The target is an RlpA-like protein double-psi beta-barrel domain-containing protein from Planotetraspora.

Target sequence: MRKRTSQTLAAVACCAALSAGTAQAAHAAATGPAAPPSPSHSADTLPSGTATATSFWDGVTASGLPMRYQTIASPYWPLGTTVKITYGGRSAIGVVDDFGPAEWAVAQHDIPAIVDLSAEMMADLTGARSNSVHVRFQVLSWGTGRVFRSAGTGYDLAMGRD

Starting minibinder: MDEALADAEQAIRYYRDRDPEILEEARQSFQAYLDGKAPFPKRADGKPPIDLTPDEQREYARRILEFLAEIA

Predicted complex (target, then binder):
């Protein structure tokens, strides 16, 4: 009977939940950068760009929850990430609760399809049942959940390296 | 399985204060499944996540219900 993993995870989680103050102060003392230019740790460092958006509606997502208006899927952004999606002057906030689209679907578009919108959000933004549209996206905060893929046709776009 | 449960637990914590109705809908869906009154909630074809065998679906549902009760 051994449940060693739970003890290891608990110890790590306790330290991690930690007191950021203690551990981080020492690490931030890495002196290389005299002035990390991030005196403005603003949303400017979070990815934004133009992407293809598709739409979907499932009974349950990777997060185990039913879909809602705000539900989006991402092949690259961690679960729990929030993203502002803009189309034609309209915007909505999505929460990444599912994985996808699959790589073949990401790659089949003129601009990679790096986000899959709830059917309700797509209809609201576009005024129609669109199969795919170009949107602007702005990541607002990273989720802490799992990432489906860390490479692929749309990865650089999703991470703002495009 | 453990990764899928962790995904769900994180989402449940996010929605607890933002949309508790989604959690109640999830609870009812998984309870109906375990009671034999509904199938496991449908997933679209071609969407990736973890495929769960029928045994894994039952264990997943039990673990989700247990977590929902724990944080209630």
């Amino acid at each position: 009977m051994r449940k060693r993993t739970s003890q290891t995870l608990a110890a790590v989680a306790c330290c991690a939940a930690l007191s950021a103050g203690t551990a981080q102060a020492a690490h931030a003392a890495a002196t290389g950068p005299a002035a990390p230019p991030s005196p403005s740790h603003s949303a400017d460092t979070l990815p934004s760009g133009t992407a293809t958006a598709t739409s979907f509606w499932d009974g349950v997502t990777a997060s185990g929850l039913p879909m809602r208006y705000q539900t989006i899927a991402s092949p690259y952004w961690p679960l729990g990430t929030t993203v502002k999606i803009t189309y034609g002057g309209r915007s909505a906030i999505g929460v990444v609760d599912d994985f996808g689209p699959a790589e073949w679907a990401v790659a089949q578009h003129d601009i990679p399809a790096i986000v899959d919108l709830s059917a309700e959000m797509m209809a609201d933004l576009t005024g129609a049942r669109s199969n795919s549209v170009h949107v602007r996206f702005q990541v607002l905060s990273w989720g802490t959940g799992r990432v489906f893929r860390s490479a692929g046709t749309g990865y650089d776009l999703a991470m703002g390296r495009d | 399985m453990d990764e899928a449960l962790a995904d769900a637990e994180q989402a449940i914590r996010y929605y607890r204060d933002r949309d508790p109705e989604i959690l109640e809908e999830a609870r009812q869906s998984f309870q109906a499944y375990l009671d034999g009154k509904a199938p496991f909630p449908k997933r679209a074809d071609g969407k990736p996540p973890i495929d769960l065998t029928p045994d894994e679906q039952r264990e997943y549902a039990r673990r989700i219900l247990e977590f929902l009760a724990e944080i209630a």

All structures and binding outcomes here are predictions, with no measurements behind them.

Problem: How does the starting binder respond to A8T+A11L+L23I+E25F?

Solution: This variant ranks far worse and cannot be placed reliably. Binder E25 had paired with target R68, which phenylalanine cannot do by charge, but the other replacements, near target S63 and L65, may also matter.

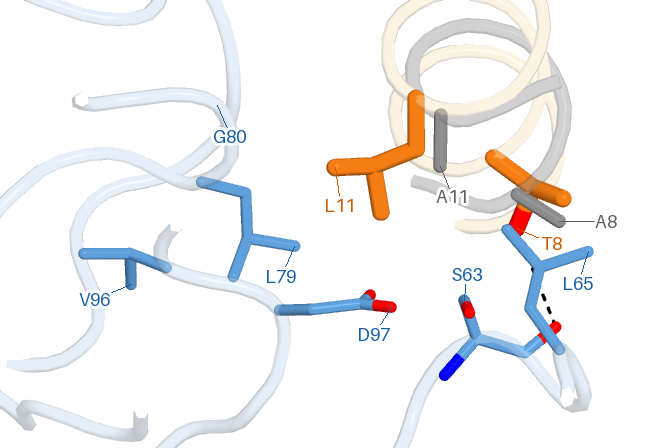
A11L and A8T near target S63, L65 and D97, with old side chains gray, new ones orange and target residues blue. Each close-up shows one of several predicted models, with close polar atoms joined by dashes; the text goes by what most predictions agree on, which may be fewer bonds.

Problem: What does R43K+P49V do in the binder's loop?

Solution: It brings a large predicted gain and becomes the baseline. Binder K43 keeps arginine's salt bridge to target D98, adds one to D58 and hydrogen-bonds to the V60 backbone. Binder position 49 trades target A62 for V60 and G64. Lysine seems to suit the acidic pair, though neither replacement is tested alone.

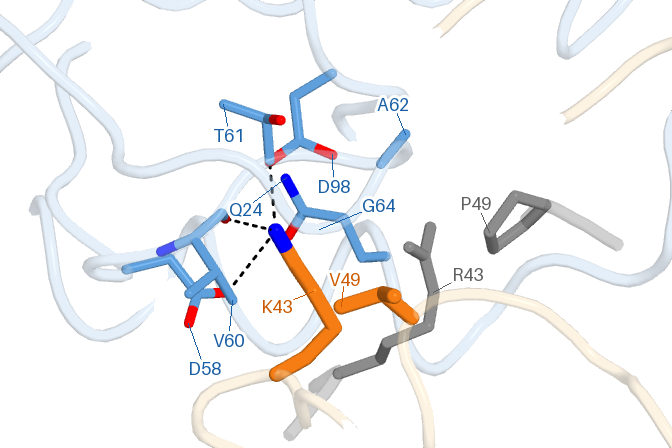
R43K and P49V with target D58, V60, G64 and D98.

Problem: How does E25W compare with this baseline?

Solution: It is predicted to be highly damaging, and no dependable pose emerges. The glutamate lay against target P66 and paired with R68, so lost charge or added bulk could be responsible.

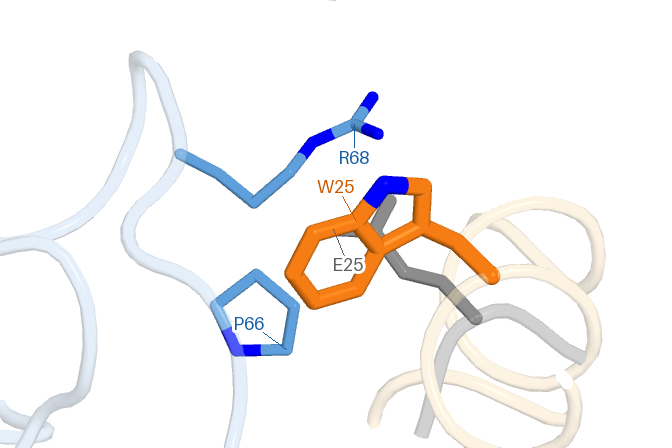
E25W beside target P66 and R68.

Problem: What follows from E3N+E25Q+K43R+Y60H?

Solution: A large predicted loss follows, with the binding mode unresolved. The original residues touched target R146, R68, D58 and S63, respectively. Removing acids near two arginines may hurt, but the individual effects cannot be separated.

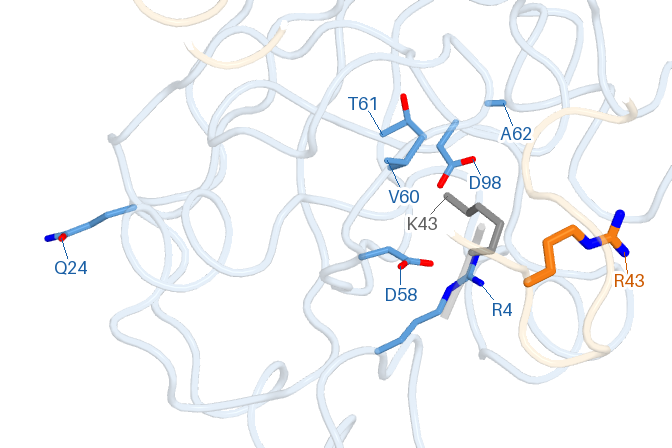
K43R near target D58, V60 and D98.

Problem: Where does F30T+P41L rank?

Solution: It ranks far worse, without a trustworthy pose. Both original rings rested on target G64. Glycine leaves its backbone accessible, and the replacements may fit that surface poorly or alter the binder's shape.

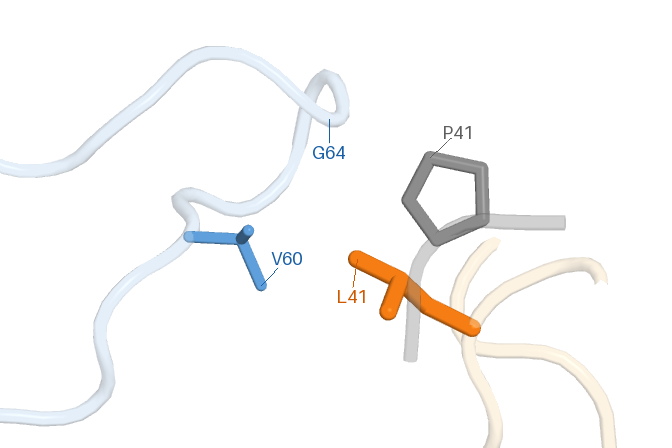
P41L near target V60 and G64, overlaid on the baseline pose.

Problem: What is the effect of D19M+P41R?

Solution: The pair is predicted to impair binding severely, and its placement is uncertain. Methionine cannot reproduce the salt bridge from binder D19 to target R68, while losing proline may loosen the loop beside target G64.

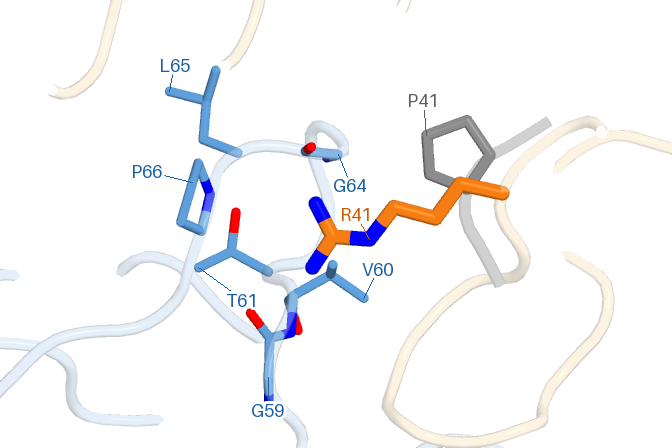
P41R near target V60 and G64, overlaid on the baseline pose.

Problem: How does E25M fare?

Solution: It is predicted to be strongly deleterious. Methionine lies against target P66 and R68 but forms no salt bridge, and binder Y15 loses its hydrogen bond to target D97. Binder E21 now pairs with target R68, apparently without making up the difference.

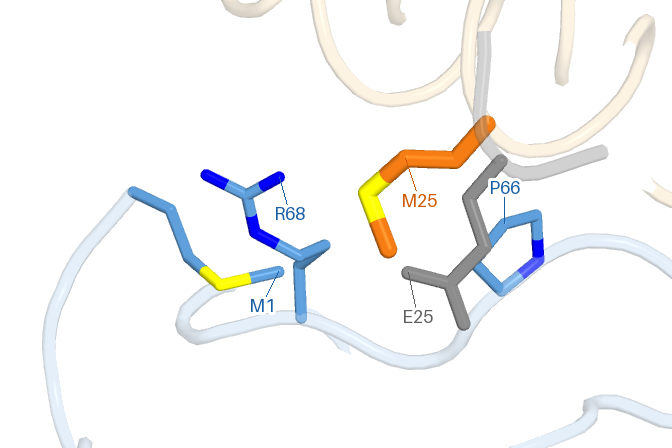
E25M with target P66 and R68.

Problem: What happens with V49H?

Solution: It is predicted to be neutral and is not kept. Histidine gives up valine's packing on target V60 and G64, and hydrogen bonds from binder K43 and A44 to target V60 and D58 disappear. Binder K43 gains packing on target D98, which may compensate.

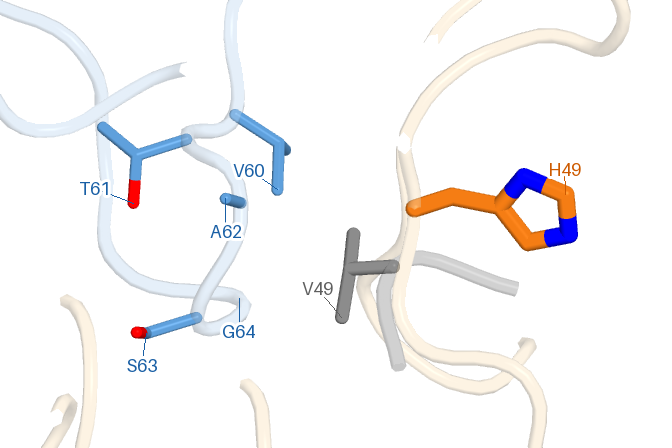
V49H near target V60, A62 and G64.

Problem: What comes of D7N+Q10M+A26V+K43S?

Solution: The variant ranks far worse and yields no credible complex. Binder D7 had paired with target R146, and binder K43 with target D58 and D98, while binder Q10 hydrogen-bonded to target L79 and T144. Removing so much polar complementarity is a plausible cause.

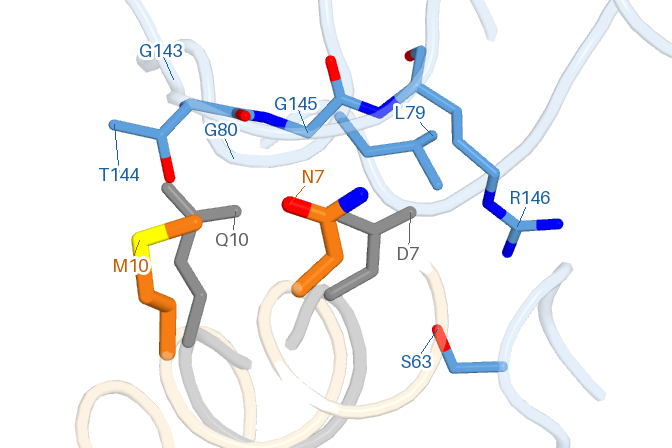
D7N and Q10M near target L79, T144 and R146, overlaid on the baseline pose.

Problem: Does E25L change the ranking?

Solution: Yes, it ranks far worse. Like methionine, leucine touches target P66 and R68, while the bond from binder Y15 to target D97 is lost. Every variant that removes this glutamate fares badly, suggesting that its charge matters.

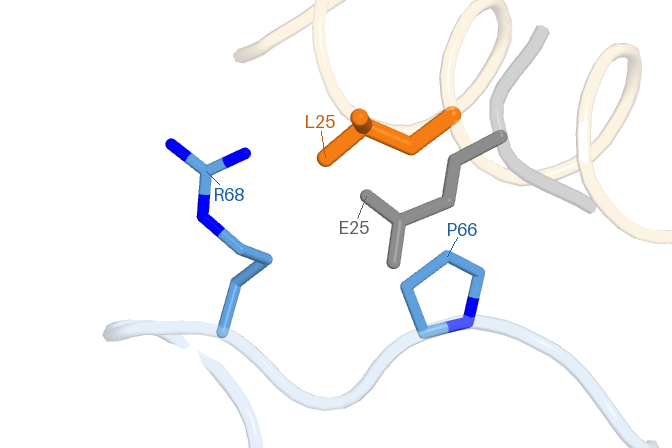
E25L beside target P66 and R68.

Problem: How does A11M+I22V+S29L+A44S perform?

Solution: It is predicted to be advantageous and becomes the baseline. Where alanine hardly reached the target, binder M11 meets target L65, V95 and D97. Binder L29 gains target P66, binder V22 keeps its predecessor's partners, and binder S44 adds a hydrogen bond to target D58. Broader nonpolar contact may outweigh the lost bond from binder Y15 to target D97, though no single replacement can be credited.

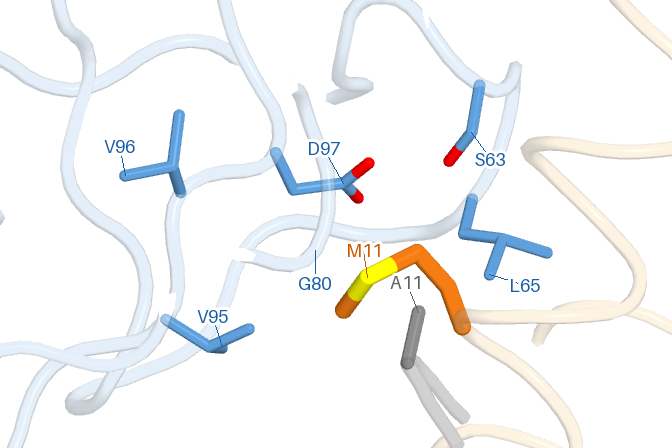
A11M with target L65, V95 and D97.

Problem: What does M11V+Y60K do to this baseline?

Solution: It produces a large predicted loss, and the pose shifts. Binder K60 preserves the hydrogen bond to the target S63 backbone, but binder V11 no longer reaches target V95, and binder Y15 leaves target L65. Valine may be too short, although the lysine could contribute.

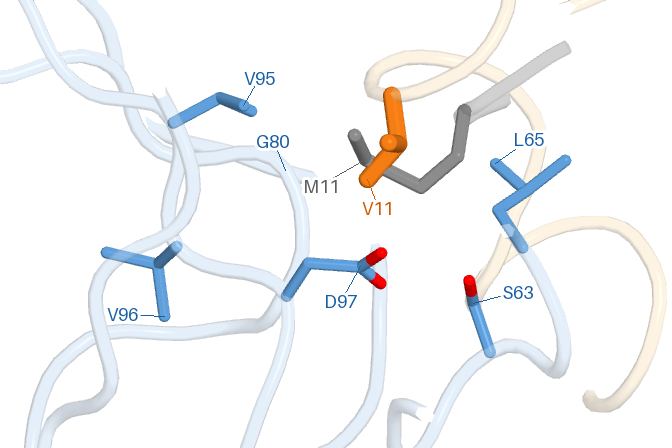
M11V near target L65, V95 and D97.

Problem: What about S44P?

Solution: It is predicted to improve binding and is carried forward. Proline rests against target D58, giving up serine's hydrogen bonds to it. The contacts alone do not explain the gain; a stiffer loop is one possibility.

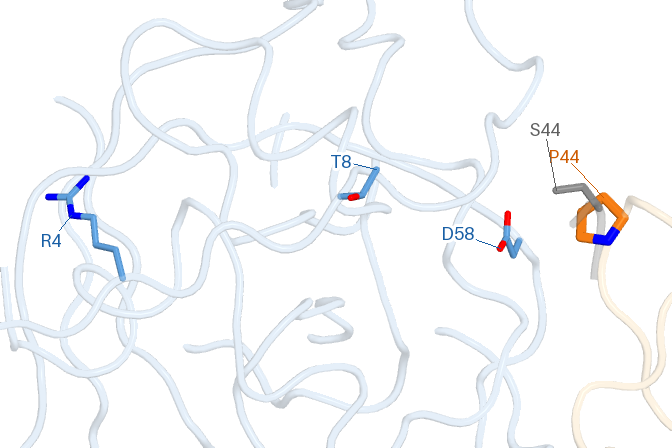
S44P beside target D58.

Problem: Where does Q10N+V22Q+V49M+Y60M stand?

Solution: It ranks far worse, with a shifted pose. The shorter binder N10 loses hydrogen bonds to target L79 and T144, both new methionines make little contact, and binder K43 parts from target D58. A new bond from binder Q22 to the target P66 backbone seems insufficient to compensate.

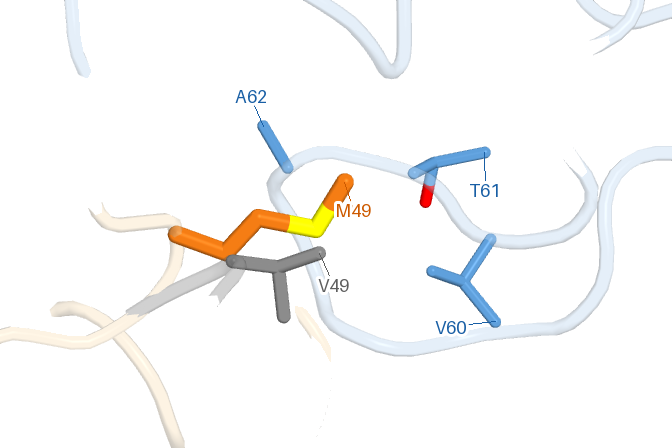
V49M near target V60, T61 and A62.

Problem: How does the binder take A4E+A8Y+Q10E+I50N?

Solution: The set is predicted to be very damaging, although binder Y8 gains packing along target S63, G64 and L65. Binder E10 still bonds to target T144 but loses the L79 backbone, perhaps because glutamate lacks glutamine's hydrogen-bond donor. The other replacements may share responsibility.

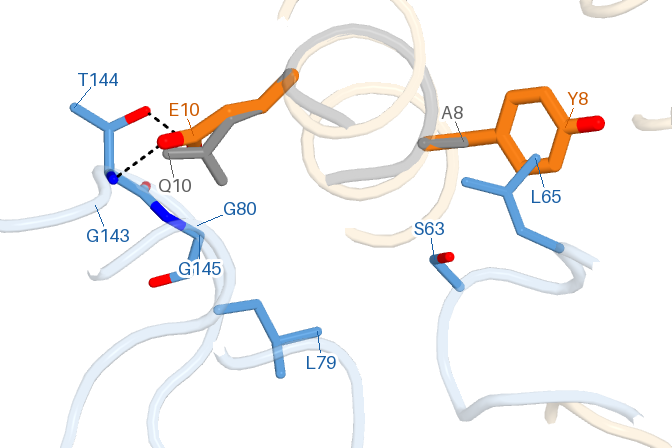
Q10E and A8Y with target S63, L65, L79 and T144.

Problem: What results from Q10D+I12P?

Solution: The result is a large predicted loss, with no well-defined pose. Aspartate is shorter than glutamine and lacks the amide that bonded to target L79 and T144. Proline replaces a residue resting on target L65 and may disrupt the binder's first helix.

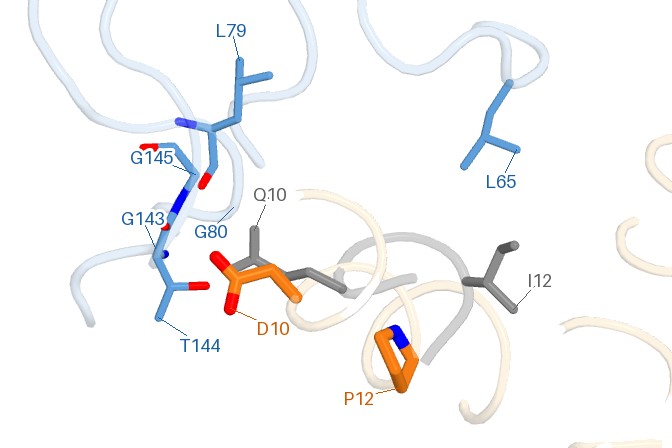
Q10D and I12P near target L65, L79 and T144, overlaid on the baseline pose.

The best design carries A11M+I22V+S29L+R43K+A44P+P49V and ranks far better than the start, with a confidently modelled interface: MDEALADAEQMIRYYRDRDPEVLEEARQLFQAYLDGKAPFPKKPDGKPVIDLTPDEQREYARRILEFLAEIA

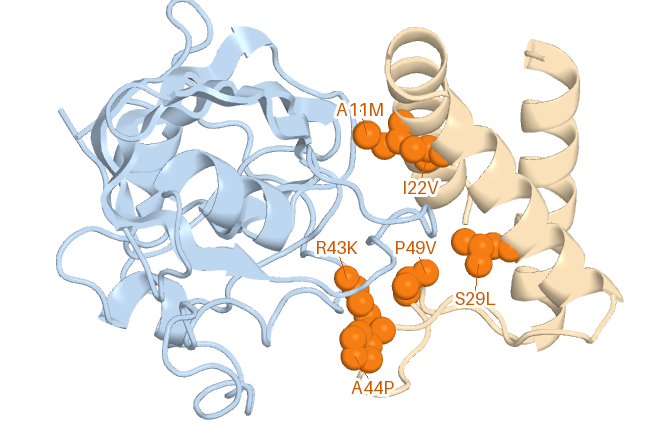
The final complex, with the target pale blue, the binder pale orange and changed side chains as orange spheres.

The predictions favor a binder with complementary charges: acidic D7 facing target R146, acidic D19 and E25 facing target R68, and K43 between target D58 and D98. They favor nonpolar packing from binder M11, I12, Y14 and Y15 across target L65 and V95, and from binder F30 at target G64. Binder Q10 supplies an amide for target L79 and T144, binder Y60 bonds to the target S63 backbone, and proline is preferred over serine at binder position 44. Position 49 tolerates histidine as well as valine.

The clearest thing to avoid is a hydrophobic replacement for binder E25. Shortening M11 or replacing Q10, P41 or K43 in the binder also looks unfavorable, though that evidence comes only from combined replacements.